# Mutating an antibody Fv against CutA

Our target is the divalent-cation tolerance protein CutA from Alcaligenaceae.

Target sequence: MTQVTASEFAAVVILSTAPDLILAKRISHLLIEEGLASCVHIGQPSLSMFAWDGDVQGEQELPMTIKTSERVLDQAVARIVELHPYDVPEVIVLPVIAGYGPYLEWINATTKS

Starting Fv, with its heavy (H:) and light (L:) chains each numbered sequentially: VH: DVQLVESGGGLVQPGGSRKLSCAASGFTSKKPIMHWVRQAPEKGLEWVAYIYHDAESKYYADTVKGRFTISRDNPKNTLFLQMTSLRSEDTAMYYCARPKEGDFFILWGLDVWGAGTTVTVSS VL: DIQLTQSPASLAVSLGQRVTISCRASESAGFGDYSRVQWYQQKPGQPPKLLIYATKKLESGVPARFSGSGSGTDFSLNIHPVEEDDIAMYFCQQYNLGPFTFGGGTKLEIK

Predicted structure:
């Protein structure tokens, strides 16, 4: 019997990027080690396109999908910004409205700092 | 204004070691990435290594990997290059440099350079 | 690793002429037309100086007679009109997911 726990919408996903794999791995390692994330999925290099200085620019970056909880969210965001080389890094927070209960419980249990 | 001043160069025998320093002056509010770039006599530029502001995330050119260690002391605004197992091919002017500041991504153009310090590897 | 090939390796031109220096990458960095190249000037006895970043953007204080263009694997630095102060080595440079790569350099002389 698998169901979503409605009272545990404390889980969030942070979307961010890194300029290379060395930094992506370092940020991910520190977030997990410090209890600020449960899991980080580092994606393959992808193209970010954006407006800059009157032009459309493109940049190769590695996406990071960071699973964490509202309990440590402010600390996790602050830590990402501290470690990140951009002055204004991409850090976007998405709510997790539902999920597999044991997985959501694991996120909550591993982000209690 | 930010200035970069390298030091620690000189004559060293093959197989020897040397530690270079780069003192940054003029405080910055940004998190600068710091680079070492070298230039052999009458040759072109060769990138050596860079280090992120966290002082832990580092990247090295294949030609120096395993022999050189980049490090930084952020409170003192100082960059280092520890060189070991030096070879004649390491003879060069060594520059420290930093990339141009960007808000939303790194521009990777090196806009501040030191004057350089010379390392000569000779028997 | 991406290698950058500059051409010509050296040239001498008369004052007032146009110079075009080519920088060709062995493969496109990232995604085609969004690759970016930097250009540096190095006068004798001096450290390199950034001239152009993001392929075509002039660094502050660089005269408008310098310009950059290109995309993909083919990039150019243009100088027009060439002045005596332009005697220097010129290098292109690119970043790709970690490594920095410089071109081999182009020596410009005035005749």
């Amino acid at each position: 019997m698998t169901q979503v726990t409605a009272s545990e919408f404390a889980a969030v996903v942070i979307l961010s990027t890194a300029p290379d794999l060395i930094l992506a791995k370092r940020i991910s390692h520190l977030l997990i080690e410090e209890g600020l994330a449960s899991c980080v999925h580092i994606g393959q290099p992808s193209l970010s396109m954006f407006a800059w200085d009157g032009d459309v620019q493109g940049e190769q970056e590695l996406p990071m999908t960071i699973k964490t909880s509202e309990r440590v969210l402010d600390q996790a965001v602050a830590r990402i910004v501290e470690l990140h080389p951009y002055d204004v890094p991409e850090v976007i927070v998405l709510p997790v409205i539902a999920g597999y209960g044991p997985y959501l419980e694991w996120i909550n249990a591993t982000t209690k700092s | 204004d930010v200035q970069l001043v390298e030091s620690g160069g000189g004559l060293v025998q093959p197989g020897g070691s040397r530690k270079l320093s780069c003192a940054a002056s003029g405080f910055t509010s940004k998190k600068p990435i710091m680079h070492w770039v070298r230039q052999a006599p009458e040759k072109g530029l060769e990138w050596v290594a860079y280090i992120y502001h966290d002082a832990e995330s580092k990247y090295y050119a294949d030609t120096v990997k395993g022999r050189f260690t980049i490090s930084r002391d952020n409170p003192k605004n100082t960059l280092f290059l520890q060189m070991t197992s030096l070879r004649s091919e390491d003879t060069a002017m060594y520059y420290c440099a930093r990339p141009k500041e960007g808000d939303f991504f790194i521009l990777w153009g090196l806009d501040v350079w030191g004057a350089g310090t010379t390392v000569t590897v000779s028997s | 690793d991406i290698q950058l090939t500059q051409s010509p390796a050296s040239l001498a031109v008369s004052l007032g002429q146009r110079v075009t220096i080519s920088c060709r990458a062995s493969e496109s960095a990232g995604f085609g037309d969004y690759s970016r190249v930097q250009w540096y000037q190095q006068k004798p006895g001096q450290p390199p100086k950034l001239l152009i970043y993001a392929t075509k953007k002039l660094e502050s204080g660089v005269p408008a007679r310098f310009s950059g263009s290109g995309s993909g694997t083919d990039f150019s630095l243009n100088i027009h009109p060439v002045e005596e102060d332009d005697i220097a080595m010129y290098f292109c440079q690119q970043y790709n997911l970690g490594p920095f790569t410089f071109g081999g350099g182009t020596k410009l002389e005035i005749k």

Every structure and binding outcome we discuss comes from computation, and none has been measured in an experiment.

## Round 1: H:Tyr52→Leu and H:Phe105→Glu

We begin with H:Tyr52→Leu and H:Phe105→Glu, and predicted affinity decreases sharply. In the parent sequence, our best design so far, H:Tyr52 in CDR-H2 hydrogen-bonds to the target's Asp20 and rests against Pro19, Leu23 and Pro85. H:Phe105 in CDR-H3 lies against the target's Phe50 and Trp52. The mutant cannot be placed reliably, so we can only infer that losing the tyrosine, putting charge beside aromatic rings, or both, is costly. We keep the parent.

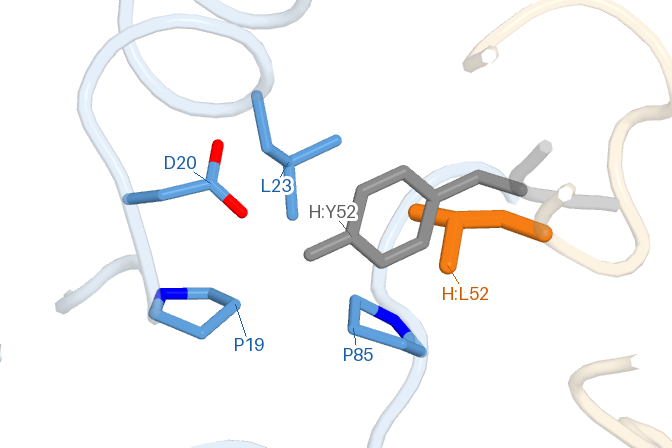
H:Tyr52→Leu near Pro19, Asp20, Leu23 and Pro85, with the old side chain gray, the new one orange and the target blue. Here and below, any dashes link polar atoms that lie close in one sampled model; the text goes by what most predictions agree on, which may be fewer bonds.

## Round 2: L:Gly30→Asn and L:Tyr34→Lys

With L:Gly30→Asn and L:Tyr34→Lys in CDR-L1, the Fv is predicted to bind far more weakly. The glycine only grazes the target's Gln60, whereas the tyrosine covers Leu47, Met49, Gln57 and Gly58. Again no trustworthy complex emerges. Lysine seems a poor substitute on that partly greasy surface, though asparagine could also disturb the loop. The parent stays.

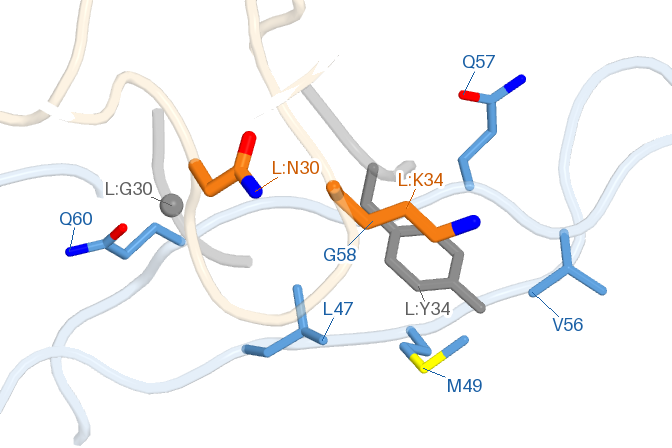
L:Gly30→Asn and L:Tyr34→Lys beside the target's Leu47, Met49, Gln57, Gly58 and Gln60.

## Round 3: H:Tyr59→Thr and L:Gly30→Ala

Next come H:Tyr59→Thr and L:Gly30→Ala, which leave predicted affinity about the same. Threonine meets the target's Ile22 as the tyrosine did, and alanine still only brushes Gln60. The Ile22 contact apparently does not need a ring. We carry neither mutation forward.

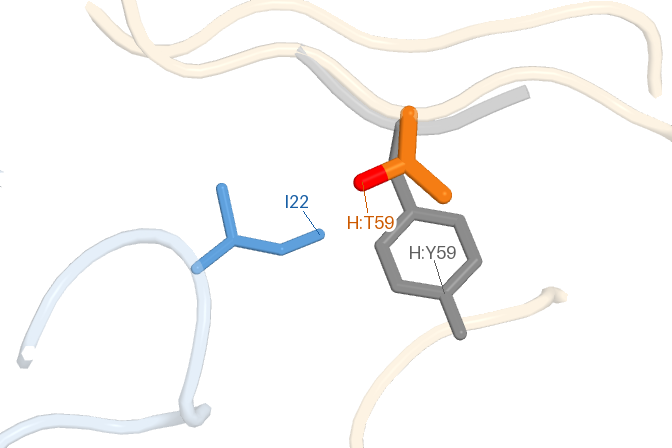
H:Tyr59→Thr next to the target's Ile22.

## Round 4: H:Asp103→Glu and H:Phe105→Val

H:Asp103→Glu with H:Phe105→Val ranks level with the parent. Position H:103 keeps its backbone hydrogen bonds to the target's Asp87 and Val88, while its negative charge no longer sits close to Asp87. Valine holds on to the target's Phe50 but trades Trp52 for Glu59. Both mutations may be neutral, or a gain may cancel a loss. The parent is unchanged.

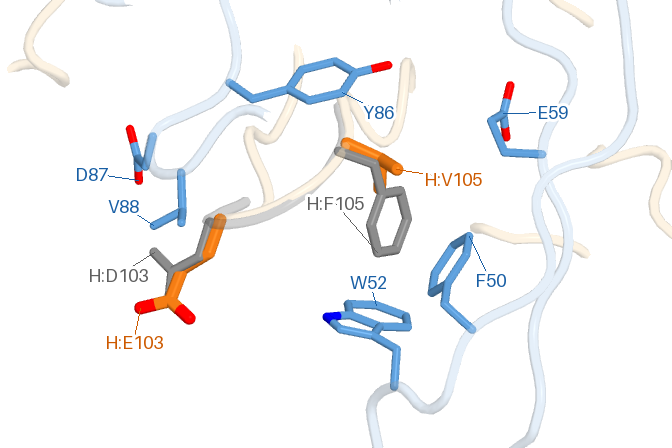
H:Asp103→Glu and H:Phe105→Val with the target's Phe50, Trp52, Glu59, Asp87 and Val88.

## Round 5: H:Phe104→Thr and L:Leu97→Ile

Combining H:Phe104→Thr and L:Leu97→Ile is expected to hurt binding. The phenylalanine leans on the target's Val88, which threonine hardly reaches, and neighbouring H:Phe105 loses Trp52. In CDR-L3, isoleucine keeps the target's Gln60 but exchanges Pro45 for Asp20. Reduced nonpolar contact is a plausible cause, and we drop the pair.

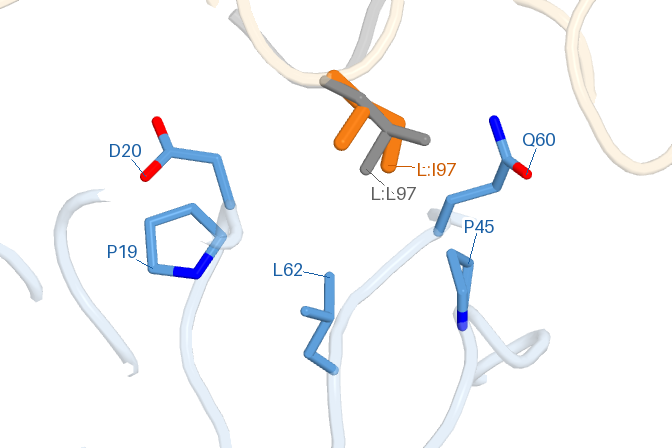
L:Leu97→Ile among the target's Pro19, Asp20, Pro45, Gln60 and Leu62.

## Round 6: H:Glu101→Gly and L:Arg36→Thr

After H:Glu101→Gly and L:Arg36→Thr, predicted affinity hardly moves. Neither residue at H:101 makes a lasting contact. The arginine, however, gives up a salt bridge to the target's Glu59 and a hydrogen bond to the Gly58 backbone. Nearby, L:Phe31 gains the target's Pro45 and L:Tyr34 loses Gln57. Perhaps the bridge is worth little, or removing a glutamate near an acidic target compensates. We stay with the parent.

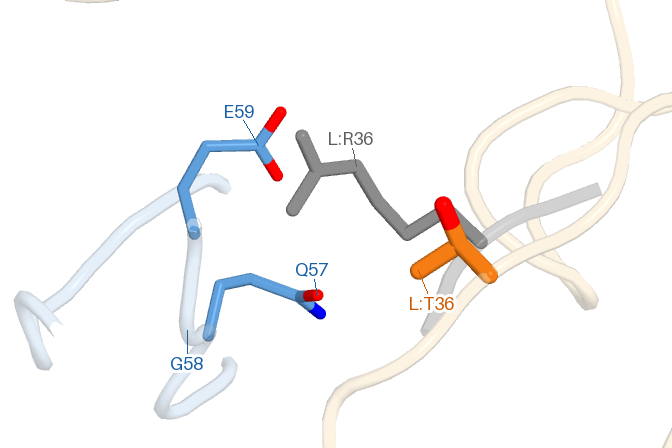
L:Arg36→Thr opposite the target's Gln57, Gly58 and Glu59.

## Round 7: H:Leu107→Tyr and L:Arg36→Tyr

Now we try H:Leu107→Tyr and L:Arg36→Tyr, and the ranking is essentially unchanged. H:Tyr107 hydrogen-bonds to the target's Trp52, where leucine made a nonpolar contact. L:Tyr36 keeps the bond to the Gly58 backbone but cannot form the salt bridge. H:Asp103 and H:Phe104 also reach the target's Trp52, and H:Ile33 replaces H:Ile106 on Pro85. These exchanges seem to balance, and neither mutation is kept.

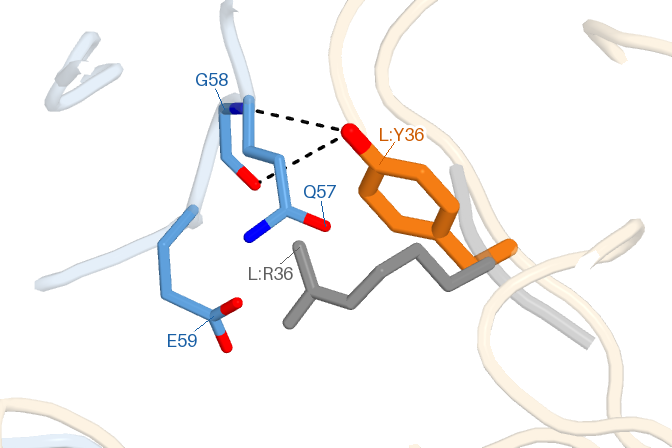
L:Arg36→Tyr facing the target's Gln57, Gly58 and Glu59.

## Round 8: H:Gly102→Ser and H:Asp103→Glu

Together, H:Gly102→Ser and H:Asp103→Glu are predicted to strengthen binding. Glycine skims the target's Asp87, and serine skims Trp52 as well. Glutamate preserves the backbone bonds and settles against Asp87 without the close approach of like charges, while H:Lys31 gains contact with the target's Pro85. Less repulsion may help, but the same glutamate brought no net gain in round 4, so we credit the pair. This becomes the parent sequence.

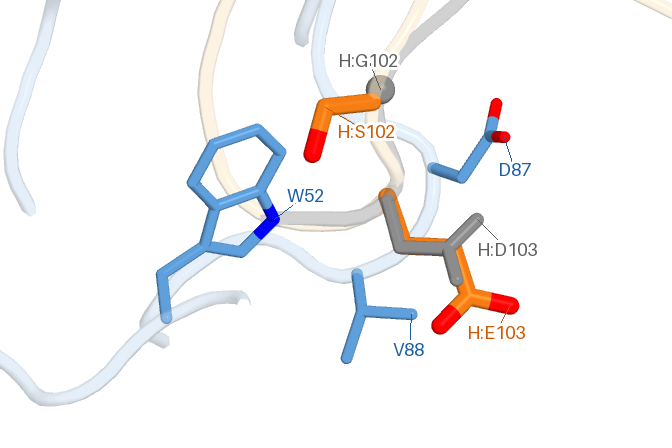
H:Gly102→Ser and H:Asp103→Glu near the target's Trp52, Asp87 and Val88.

## Round 9: H:Pro99→Leu and H:Ser102→Phe

H:Pro99→Leu plus H:Ser102→Phe ranks worse than the new parent. Position H:99 has no stable contact either way, and phenylalanine adds contact with the target's Phe50 and Trp52. But H:Lys31 in CDR-H1 loses Pro85 and its hydrogen bonds to the Val81 and His84 backbone. H:Lys30 and H:His53 find new contacts in that region, apparently without making up the loss. We discard both mutations.

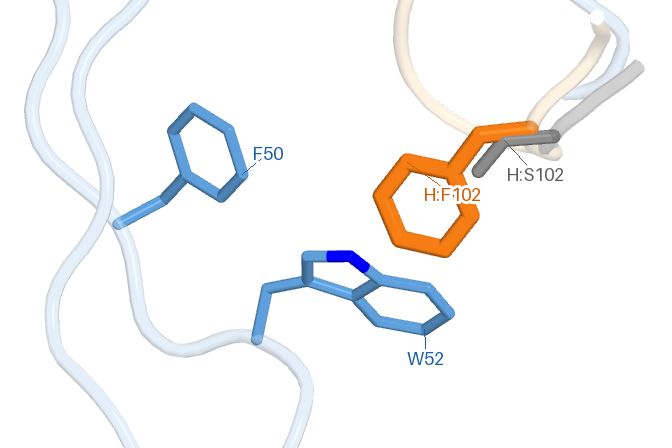
H:Ser102→Phe beside the target's Phe50 and Trp52.

## Round 10: H:Lys31→His and H:Phe104→Ser

Predicted affinity decreases with H:Lys31→His and H:Phe104→Ser. Lysine's long, flexible side chain bonds to the target's backbone at Val81, His84 and Tyr86, around a helix end, where carbonyls typically welcome positive charge. Histidine makes no steady contact, although H:Lys30 partly steps in. Serine swaps nonpolar contact with the target's Val88 for a bond to its backbone, and L:Lys56 loses a salt bridge to Asp55. Either mutation could be responsible, and the parent stands.

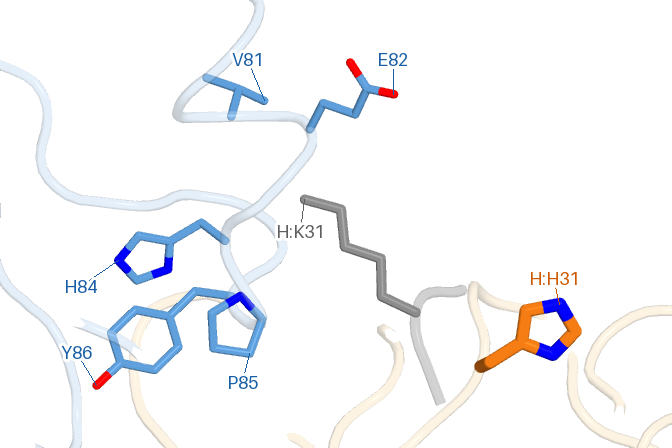
H:Lys31→His by the target's Val81, Glu82, His84, Pro85 and Tyr86.

## Round 11: H:Glu101→Lys and L:Arg36→Lys

The Fv carrying H:Glu101→Lys and L:Arg36→Lys is predicted to bind more tightly. Where glutamate had no steady partner, H:Lys101 forms a salt bridge with the target's Asp87 and hydrogen-bonds to the Pro85 backbone. L:Lys36 reproduces the arginine's bonds to Gly58 and Glu59. H:Ser102 firms up against the target's Trp52 and H:Phe105 reaches Glu59, though L:Lys56 lets go of Asp55. The charge reversal is the likelier cause, but is never tested alone. Both mutations join the parent sequence.

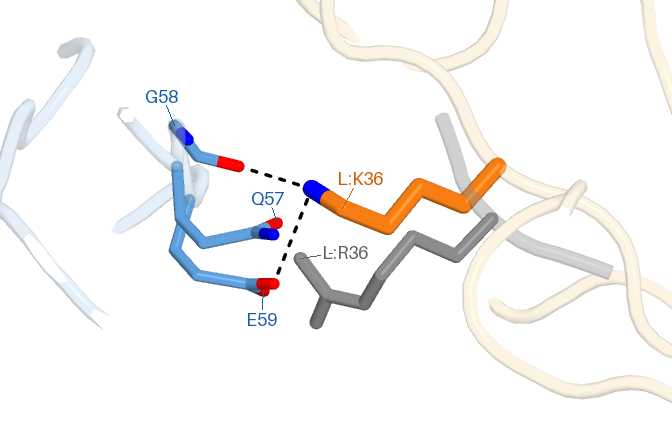
L:Arg36→Lys alongside the target's Gln57, Gly58 and Glu59.

## Round 12: H:Glu103→Gly and H:Ile106→Ser

Introducing H:Glu103→Gly and H:Ile106→Ser is predicted to weaken binding. Glycine retains the backbone bonds to the target's Asp87 and Val88, which need no side chain. Isoleucine covers the target's Pro85 and Tyr86, while serine hydrogen-bonds to Tyr86 and abandons Pro85. H:Lys31 also slips off Val81, His84 and Pro85. A more flexible, less hydrophobic loop may be the problem, and we keep the parent.

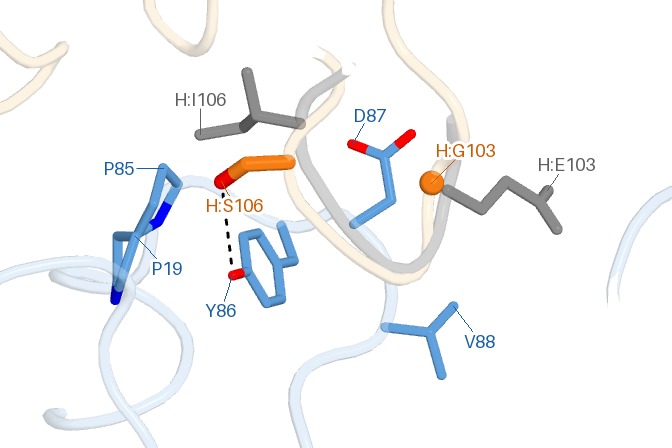
H:Glu103→Gly and H:Ile106→Ser with the target's Pro85, Tyr86, Asp87 and Val88.

## Round 13: H:Ser102→Phe and L:Asn96→Asp

When we pair H:Ser102→Phe with L:Asn96→Asp, the design ranks worse. Phenylalanine contacts the target's Trp52, as serine already does. Aspartate loses asparagine's hydrogen bond to the target's Gln60, possibly because its side chain can no longer donate one. H:Lys30 takes over the Val81 and His84 backbone from H:Lys31. Neither mutation is retained.

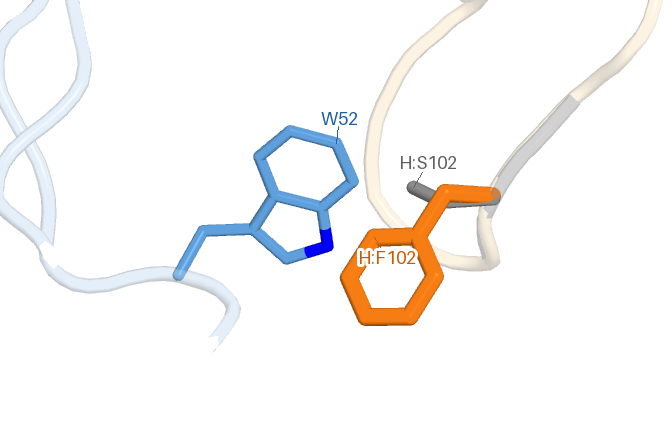
H:Ser102→Phe against the target's Trp52.

## Round 14: H:Ile106→Leu and L:Asn96→Asp

H:Ile106→Leu and L:Asn96→Asp are together expected to hurt binding. Leucine keeps the target's Pro85 and Tyr86 and adds Pro19, but aspartate again fails to bond with Gln60, and H:Lys31 loses Val81, His84 and Pro85. Suspicion falls on the aspartate, shared with round 13, without proof. The parent remains.

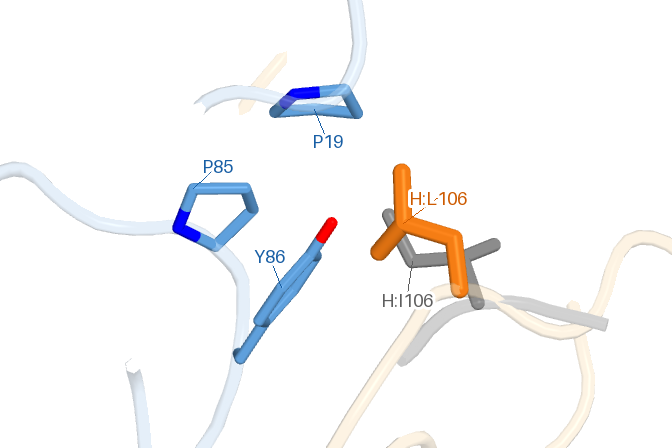
H:Ile106→Leu near the target's Pro19, Pro85 and Tyr86.

## Round 15: H:Ser57→Gly and H:Leu107→Phe

With H:Ser57→Gly and H:Leu107→Phe, the model predicts weaker binding. Position H:57 only brushes the target's Ile22 and Arg26, and glycine loses a faint contact with Leu23. Phenylalanine adds the target's Phe50 to leucine's Trp52 contact. The local contacts do not explain the decline, although H:Lys31 again yields its place to H:Lys30. We leave both mutations behind.

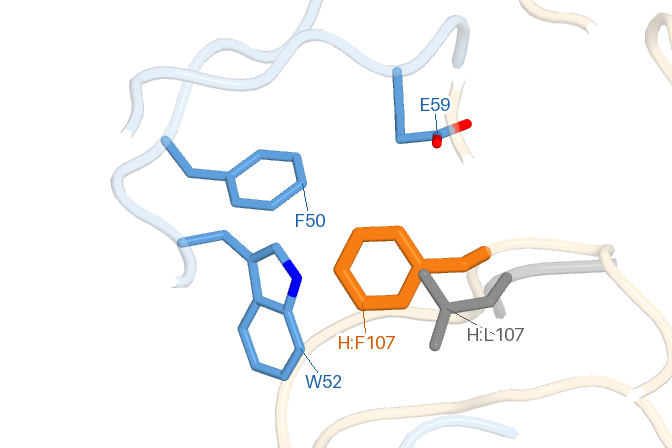
H:Leu107→Phe with the target's Phe50, Trp52 and Glu59.

## The resulting design

Our best design comes from round 11 and carries H:Glu101→Lys, H:Gly102→Ser, H:Asp103→Glu and L:Arg36→Lys. It is predicted to bind far more tightly than the starting Fv, with moderate confidence in the modelled interface.

Final sequence: VH: DVQLVESGGGLVQPGGSRKLSCAASGFTSKKPIMHWVRQAPEKGLEWVAYIYHDAESKYYADTVKGRFTISRDNPKNTLFLQMTSLRSEDTAMYYCARPKKSEFFILWGLDVWGAGTTVTVSS VL: DIQLTQSPASLAVSLGQRVTISCRASESAGFGDYSKVQWYQQKPGQPPKLLIYATKKLESGVPARFSGSGSGTDFSLNIHPVEEDDIAMYFCQQYNLGPFTFGGGTKLEIK

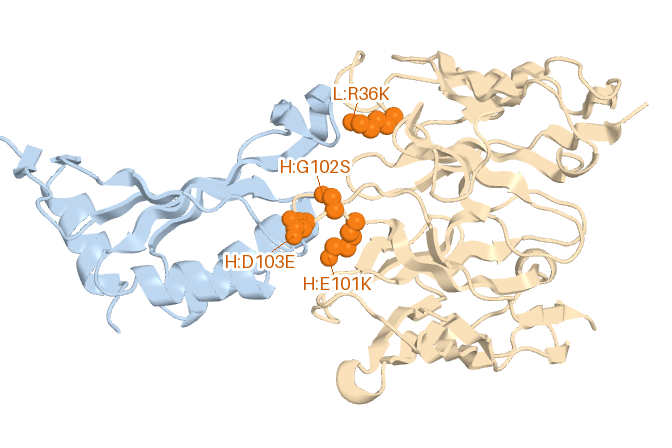
The final complex, with CutA pale blue, the Fv pale orange and the side chains that differ from the start as orange spheres.

## What CutA wants from a binder

Because mutations came in pairs, these preferences are inferences. Along the target's Val81 to Val88, the predictions favor lysine at H:31 for the backbone and at H:101 for Asp87. They favor a small serine at H:102, glutamate at H:103 with its backbone bonds intact, and hydrophobic side chains at H:104 and H:106.

Elsewhere, they favor keeping H:Tyr52 on the target's Asp20 and Leu23, and L:Tyr34 on Leu47 and Met49. Nonpolar H:Phe105 and H:Leu107 suit the target's Phe50 and Trp52, and a neutral amide at L:96 suits Gln60. Positions H:59 and L:36 look more forgiving.

The predictions argue against charge at H:105 or L:34, aspartate at L:96, phenylalanine at H:102 and small polar residues at H:104 or H:106. Finally, watch the neighbouring loops: every mutant that loosens the hold of H:Lys31 ranks worse, even when it gains contacts elsewhere.